# A minibinder against a bacterial HEPN domain-containing protein

Target sequence: MTKYVPSKIELNGALDHIYYEISQLAMTMVESKNPIINNALVESRLIHVRALLDFFQKTNRTRSKGVELDDVLSSDYGFPAQQVGIPSEYQERLNKDLAHLTYSRSRRLPSDKPWPHDQVIVPVLKHACHFADHLISSYLPQNCPEKLNEWKGLADR

Starting binder sequence: MDDDDDDDYEFYFSTLRYFIKLAENNSDGDGDDDEELEKLEKEAKKVTKDGNFDDFLRIIFKILRFIKP

Folding the sequences together gives this model.
Amino acid sequence: MTKYVPSKIELNGALDHIYYEISQLAMTMVESKNPIINNALVESRLIHVRALLDFFQKTNRTRSKGVELDDVLSSDYGFPAQQVGIPSEYQERLNKDLAHLTYSRSRRLPSDKPWPHDQVIVPVLKHACHFADHLISSYLPQNCPEKLNEWKGLADR
Amino acid sequence: MDDDDDDDYEFYFSTLRYFIKLAENNSDGDGDDDEELEKLEKEAKKVTKDGNFDDFLRIIFKILRFIKP
Repeated sequence: MTKYVPSKIELNGALDHIYYEISQLAMTMVESKNPIINNALVESRLIHVRALLDFFQKTNRTRSKGVELDDVLSSDYGFPAQQVGIPSEYQERLNKDLAHLTYSRSRRLPSDKPWPHDQVIVPVLKHACHFADHLISSYLPQNCPEKLNEWKGLADR
Repeated sequence: MDDDDDDDYEFYFSTLRYFIKLAENNSDGDGDDDEELEKLEKEAKKVTKDGNFDDFLRIIFKILRFIKP
């Protein structure tokens, strides 16, 4: 079995992408009266949620034929994998509906809330605050101090 | 810098209004929280006009603290 061990350069470079995912999630919490643009905003927001849930919740990298792939995990920074706490119904909808046509997607009633922000988006953003707290105390001072000010803006301190 | 920056301000202010609304809906109606949220909203509008995205995002995350899990 071949394990993937990210280099320091890879770890520090990935922080820019994680910051991007967090900032884009926060900044796409807006509605548009144009239904095509609004659908694109919803889909963009959900792509960012899915990426961040994978980052925070996966304990192990994906494997293909005995080789670990290059997934970026919060545990790579010493922040343990843990559930963000969104309801399992919405996690299943993210996995099932975002990337695939399904009959369950077409059966949803108009009265169903597509994605309740307080149950899906806000928990992810709050978990990101705790990750930022971890980074500024336990990773960045020794490994990438030039990113401290940026991540302090997201920290709960 | 004679581009139409009003579109950038509108997007920032719409995002800001959305987070303020979430925080007000989750508050217990205490007047101290409402005053702090009002101060944060004014600060966010000011940094938007200064063009500082990182400061705007920082204030959004301060507002996030008022939204209950």

All structures and binding effects described here are predictions from modelled interfaces, not measurements.

## The binder's tail and third helix

The first step put glutamine in place of the binder's Pro69, a swap predicted to be tolerated. This terminal proline had only grazed the target's Lys126. Glutamine lay against both Lys126 and Pro123, and the binder's Leu22 reached target Asp118, but the added contact brought no clear benefit. The starting design remained the current lead.

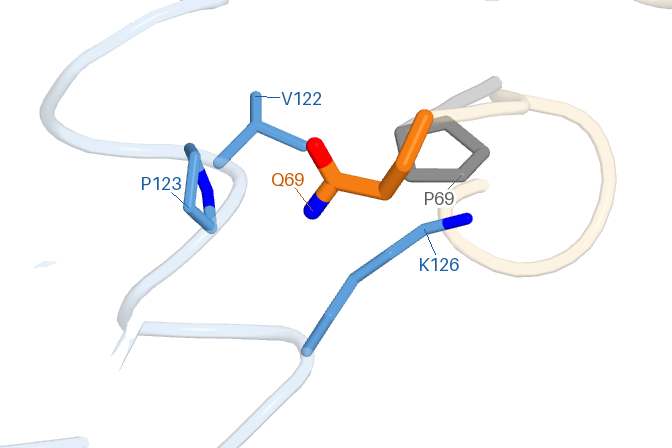
Glutamine (orange) in place of Pro69 (gray), with target Val122, Pro123 and Lys126 in blue. The close-ups each come from a single predicted structure, whose polar contacts are dashed; only those that persist from model to model count as bonds in the text.

With glutamine in place of Arg58 and glutamate in place of Ile67, predicted affinity was lower. In the lead, Arg58 rested on target Gly153, and the backbone of Ile67 hydrogen-bonded to target Lys126. The variant could not be placed reliably on the target, and neither swap could be singled out as the cause.

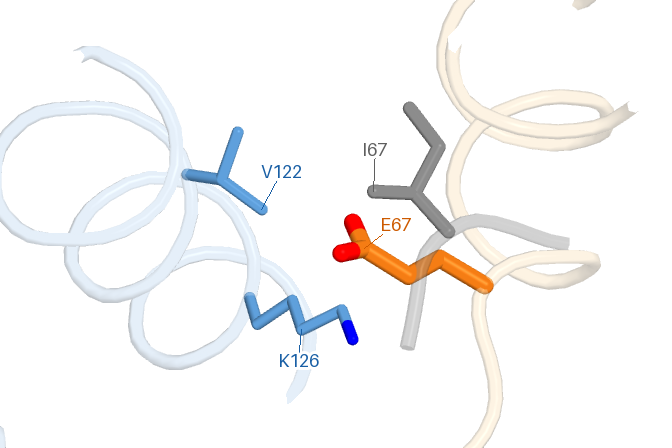
Glutamate in place of Ile67, near target Val122 and Lys126.

Isoleucine in place of Phe53, together with arginine in place of Phe61, was predicted to be damaging. Phe53 had covered the target's Ser23 and Met27, while Phe61 sat among its Ile22, Cys129 and Leu154. No dependable binding geometry emerged. Burying a charge in that nonpolar pocket was plausibly costly, though losing the ring at 53 may also have mattered.

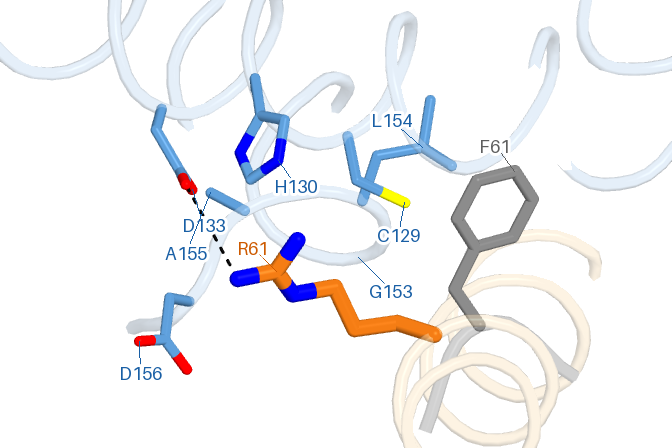
Arginine in place of Phe61, with target residues including Cys129, Asp133 and Leu154.

Next came tryptophan in place of Phe61 and alanine in place of Ile67, and predicted affinity was far lower. The complex was too uncertain to read new contacts from. Tryptophan may have been too bulky for the pocket around target Ile22 and Leu154, or alanine too small to support the binder's tail.

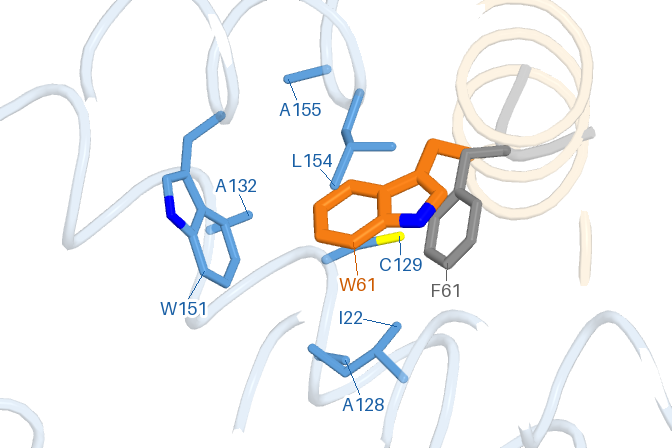
Tryptophan in place of Phe61, with target residues including Ile22, Cys129, Trp151 and Leu154.

## Across the face of the first and third helices

Phenylalanine in place of Tyr18, in the binder's first helix, was predicted to be tolerated. The ring still lay on target Met29 and His117, although removing the hydroxyl ended the hydrogen bond to His117. The binder's Phe53 also slipped off target Ser23. The hydroxyl seemed dispensable, but the swap offered no gain and was not kept.

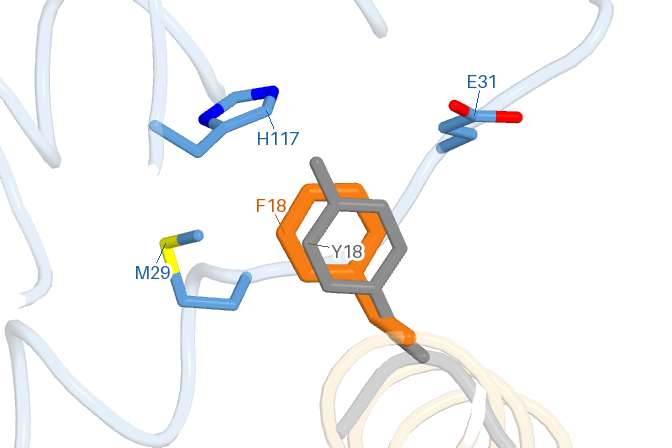
Phenylalanine in place of Tyr18, beside target Met29, Glu31 and His117.

Threonine in place of Asp54 left predicted affinity about the same. The aspartate, in the third helix, had hydrogen-bonded to the target's Tyr19, whereas threonine found no lasting partner. The binder's Leu57 meanwhile gained contact with target Met27. The bond may have been worth little, as is common where water competes for polar groups. The lead was unchanged.

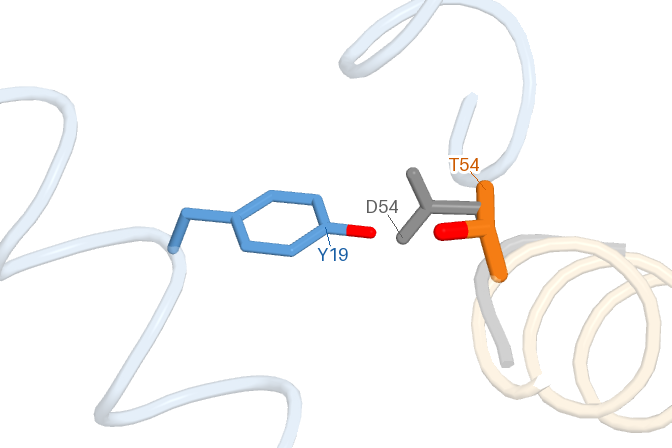
Threonine in place of Asp54, near target Tyr19.

Lysine in place of Arg65 was predicted to be tolerated. Arginine had formed a salt bridge with target Asp156 and a hydrogen bond to the backbone of Ala155. Lysine lost these but still lay against Asp156 and bonded to its backbone, while the binder's Pro69 settled onto target Lys126. Either long, basic side chain appeared to suit this end of the target, and arginine stayed.

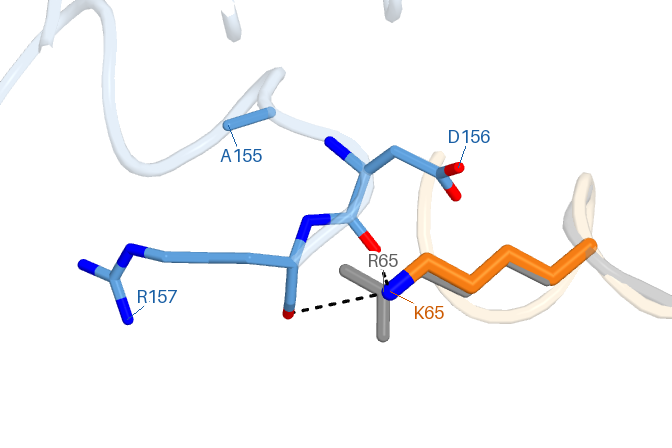
Lysine in place of Arg65, with target Ala155, Asp156 and Arg157.

Asparagine in place of Tyr18, combined with tyrosine in place of Leu64, was predicted to be severely damaging. No trustworthy complex was obtained. One swap removed the ring that had covered target Met29 and His117; the other put a larger, more polar side chain where leucine had fitted against target Leu125 and Lys126. Either could have been responsible.

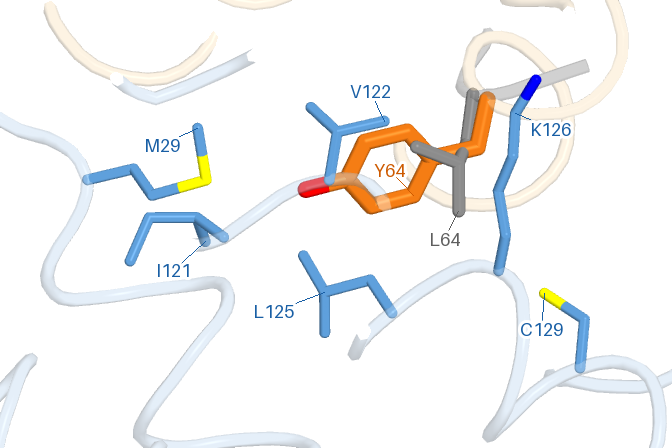
Tyrosine in place of Leu64, with target residues including Val122, Leu125, Lys126 and Cys129.

Predicted affinity was lower with phenylalanine in place of Leu64 and tyrosine in place of Arg65. Phe64 kept the leucine's partners and added target Val122 and Cys129. Tyr65 hydrogen-bonded to the target backbone from Leu154 to Asp156, and the binder's Phe61 reached target Ala26 and Leu125. The salt bridge was gone, but lysine had lost it without penalty. Crowding or the loss of positive charge might have contributed, though the broader contacts did not themselves explain the result.

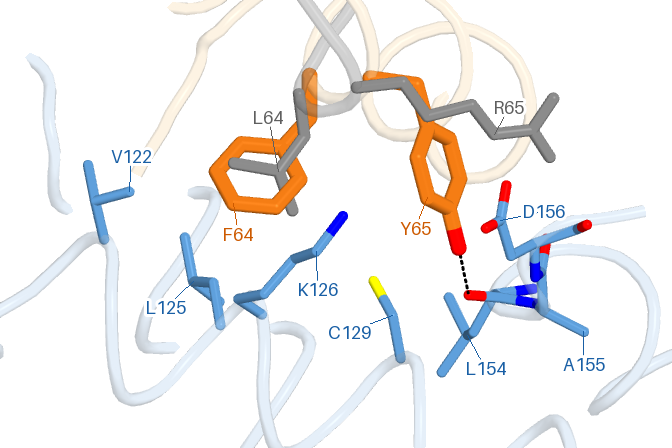
Tyrosine in place of Arg65 and phenylalanine in place of Leu64, with target residues including Leu125, Cys129 and Asp156.

Another step introduced phenylalanine in place of Ser14 and asparagine in place of Leu57, and it was predicted to be highly damaging. Ser14 had touched target Val30, and Leu57 had nestled among target Tyr19, Ser23 and Leu154. The variant had no reliable placement. A polar amide probably suited the leucine's site poorly, but the large ring at 14 could not be excluded as a cause.

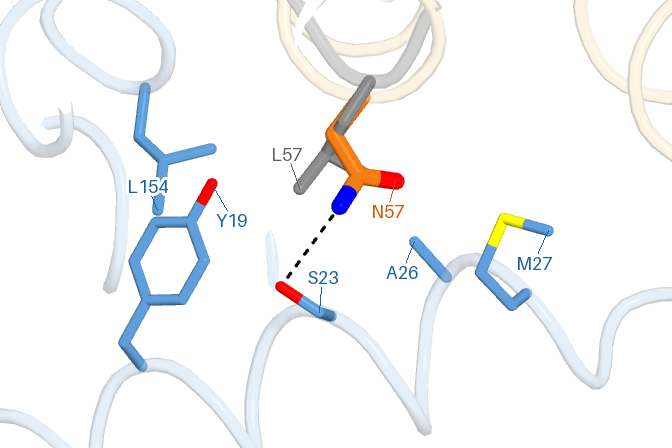
Asparagine in place of Leu57, with target Tyr19, Ser23, Ala26, Met27 and Leu154.

## Around the target's Met29, Val122 and Leu125

With tryptophan in place of the binder's Phe19, predicted affinity was far higher. Phenylalanine had touched target Met29 and Leu125. The larger indole kept both, extended to Ile121 and Val122, and hydrogen-bonded to the backbone of target Ala26. It probably filled spare nonpolar space while anchoring itself through its ring NH, which phenylalanine lacks.

Nearby, the binder's Leu57, Phe61 and Leu64 gained contact with target Met27, Leu125 and Val122, respectively, while its Phe53 left the interface. This design became the current lead.

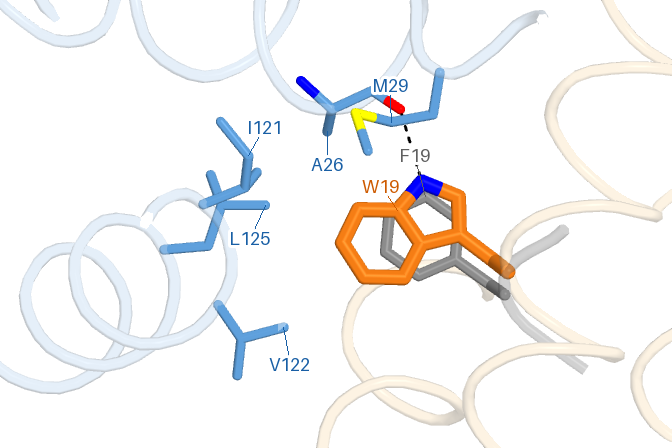
Tryptophan in place of Phe19, among target Ala26, Met29, Ile121, Val122 and Leu125.

On that lead, phenylalanine in place of Tyr18 and valine in place of Pro69 were together predicted to be tolerated. Position 18 again kept its ring contacts and lost the bond to target His117. Valine lay on target Val122 and Lys126, while the binder's Phe61 withdrew from target Leu125. The changes yielded no net advantage, and neither swap was retained.

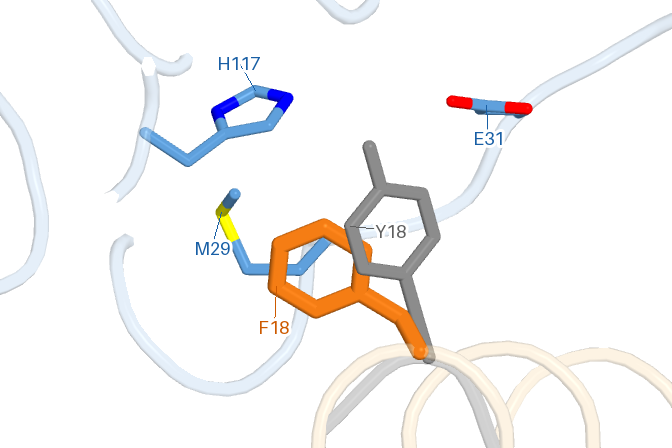
Phenylalanine in place of Tyr18, with target Met29, Glu31 and His117.

Leucine in place of Phe61 was predicted to be damaging. It still touched target Cys129 and Leu154 but no longer reached Ile22 or Leu125. Made alone, this swap suggested that nonpolar character was not enough: the pocket seemed to need the size and shape of a phenyl ring.

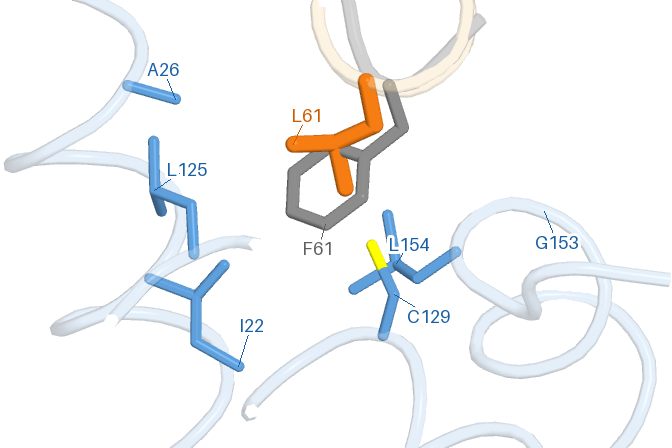
Leucine in place of Phe61, with target residues including Ile22, Leu125, Cys129 and Leu154.

Glutamine in place of Ile67 gave a much lower predicted affinity. Like isoleucine, it touched target Val122 and bonded through its backbone to Lys126. Elsewhere, the binder's Asp54 lost its bond to target Tyr19, and Phe61 traded target Leu125 for Ala26. These small shifts did not account for so large a drop. A bulky nonpolar side chain may have been needed to hold the tail in position, which would also fit the earlier pairs containing glutamate or alanine here.

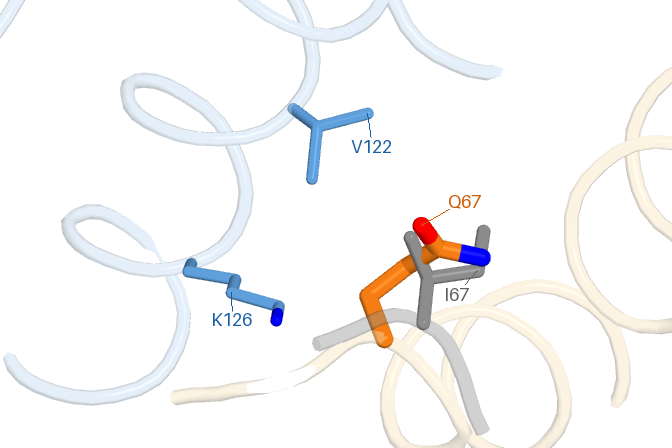
Glutamine in place of Ile67, beside target Val122 and Lys126.

## The target's Ala26 to Val30 stretch and its surroundings

Asparagine in place of Thr15, along with arginine in place of Lys62, was predicted to be advantageous. Threonine had hydrogen-bonded to the backbone of target Met27 and Met29. Asparagine bonded to that of Ala26 and Met29, stayed against Met27 and also reached Val30. The binder's Leu64 gained a backbone bond to target Lys126, while Phe61 lost contact with Leu125.

An amide can both donate and accept hydrogen bonds, which may have suited this stretch of backbone. Position 62 made no persistent target contact before or after, but neither swap was tested alone, so the credit belonged to the pair. Both entered the current lead.

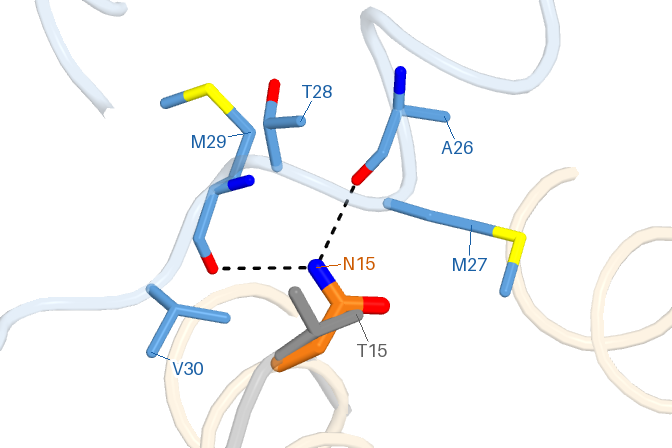
Asparagine in place of Thr15, along target Ala26, Met27, Thr28, Met29 and Val30.

Predicted affinity hardly moved with phenylalanine in place of Tyr18 and glycine in place of Ala44. In this lead Tyr18 touched only target Met29, and phenylalanine restored contact with His117. Position 44, in the second helix, stayed out of the interface. The two rings again looked interchangeable, and the lead stood.

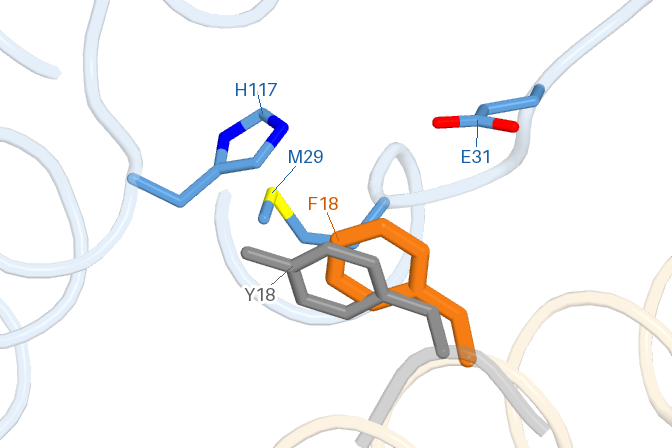
Phenylalanine in place of Tyr18, near target Met29, Glu31 and His117.

Glutamate in place of Ser14 was predicted to be tolerated. Serine had only brushed target Met29 and Val30, whereas the longer side chain rested on Val30. Its charge found no partner and perhaps remained in water at the rim of the interface. The swap was not carried forward.

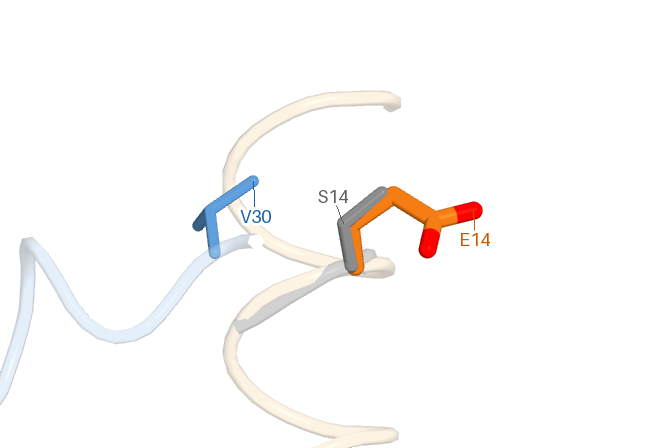
Glutamate in place of Ser14, next to target Val30.

Phenylalanine in place of the binder's Leu22, paired with methionine in place of Phe61, was predicted to be strongly damaging. Leu22 had scarcely met target Val122, and the new ring spread over His117, Asp118 and Val122. Methionine, however, only skimmed the pocket where Phe61 had sat against target Ile22, Cys129 and Leu154. Among other shifts, the binder's Phe11, Asn15 and Leu57 lost interactions with target Leu41, Ala26 and Met27, respectively. A poorly filled pocket would fit the leucine result at 61, though the ring at 22 may also have displaced the binder.

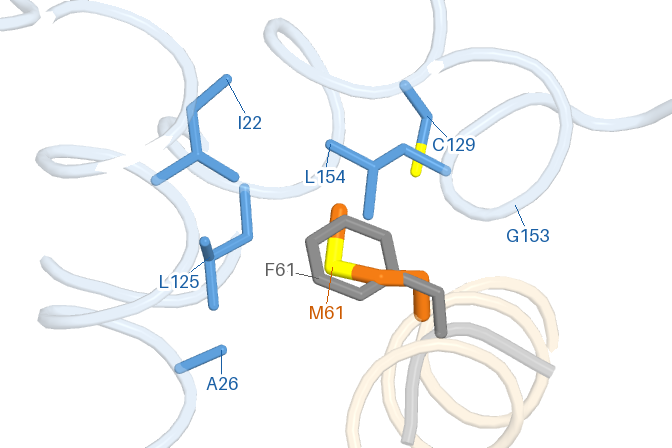
Methionine in place of Phe61, with target residues including Ile22, Leu125, Cys129 and Leu154.

## The whole interface

The best design carried tryptophan in place of Phe19, asparagine in place of Thr15 and arginine in place of Lys62. Its interface was modelled with confidence, and its predicted affinity was far higher than that of the starting binder.

Final binder sequence: MDDDDDDDYEFYFSNLRYWIKLAENNSDGDGDDDEELEKLEKEAKKVTKDGNFDDFLRIIFRILRFIKP

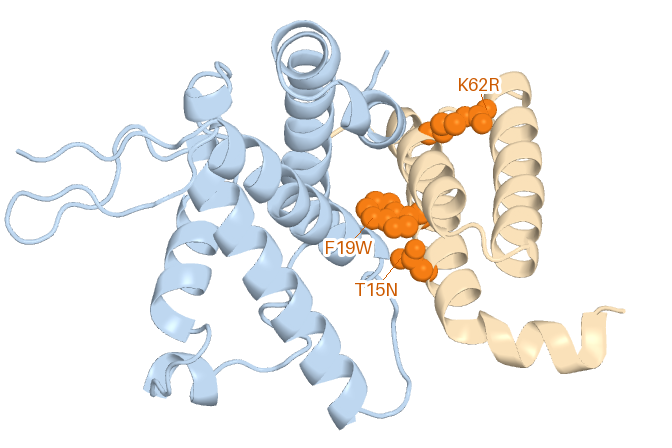
The final complex, with the target in pale blue, the binder in pale orange and the changed side chains as orange spheres.

The predictions favored a binder whose first and third helices combined well-fitted nonpolar side chains with hydrogen bonds to the target's backbone. The clearest gain came from tryptophan at binder position 19, covering target Met29, Val122 and Leu125 and bonding to Ala26. Asparagine at 15, favored together with arginine at 62, bonded to the same stretch of backbone. Phenylalanine was preferred at 61, against target Ile22, Cys129 and Leu154, and isoleucine at 67, beside target Val122 and Lys126.

The binder's Leu57 and Leu64 also looked worth keeping, although they were changed only in pairs. Its Phe11, Tyr12 and Phe56 touched target Val30, Leu41 or Met27 but were never varied. Position 18 accepted tyrosine or phenylalanine, and 65 accepted arginine or lysine near target Asp156. Positions 14, 54 and 69 allowed some change without gain.

The predictions argued against shrinking Phe61 or putting a polar side chain at 67 and, less directly, against charge or extra bulk at 61, a polar residue at 57 and aromatic rings at 64. Extra contact alone was a poor guide: the favored designs added it while leaving these nonpolar anchors in place.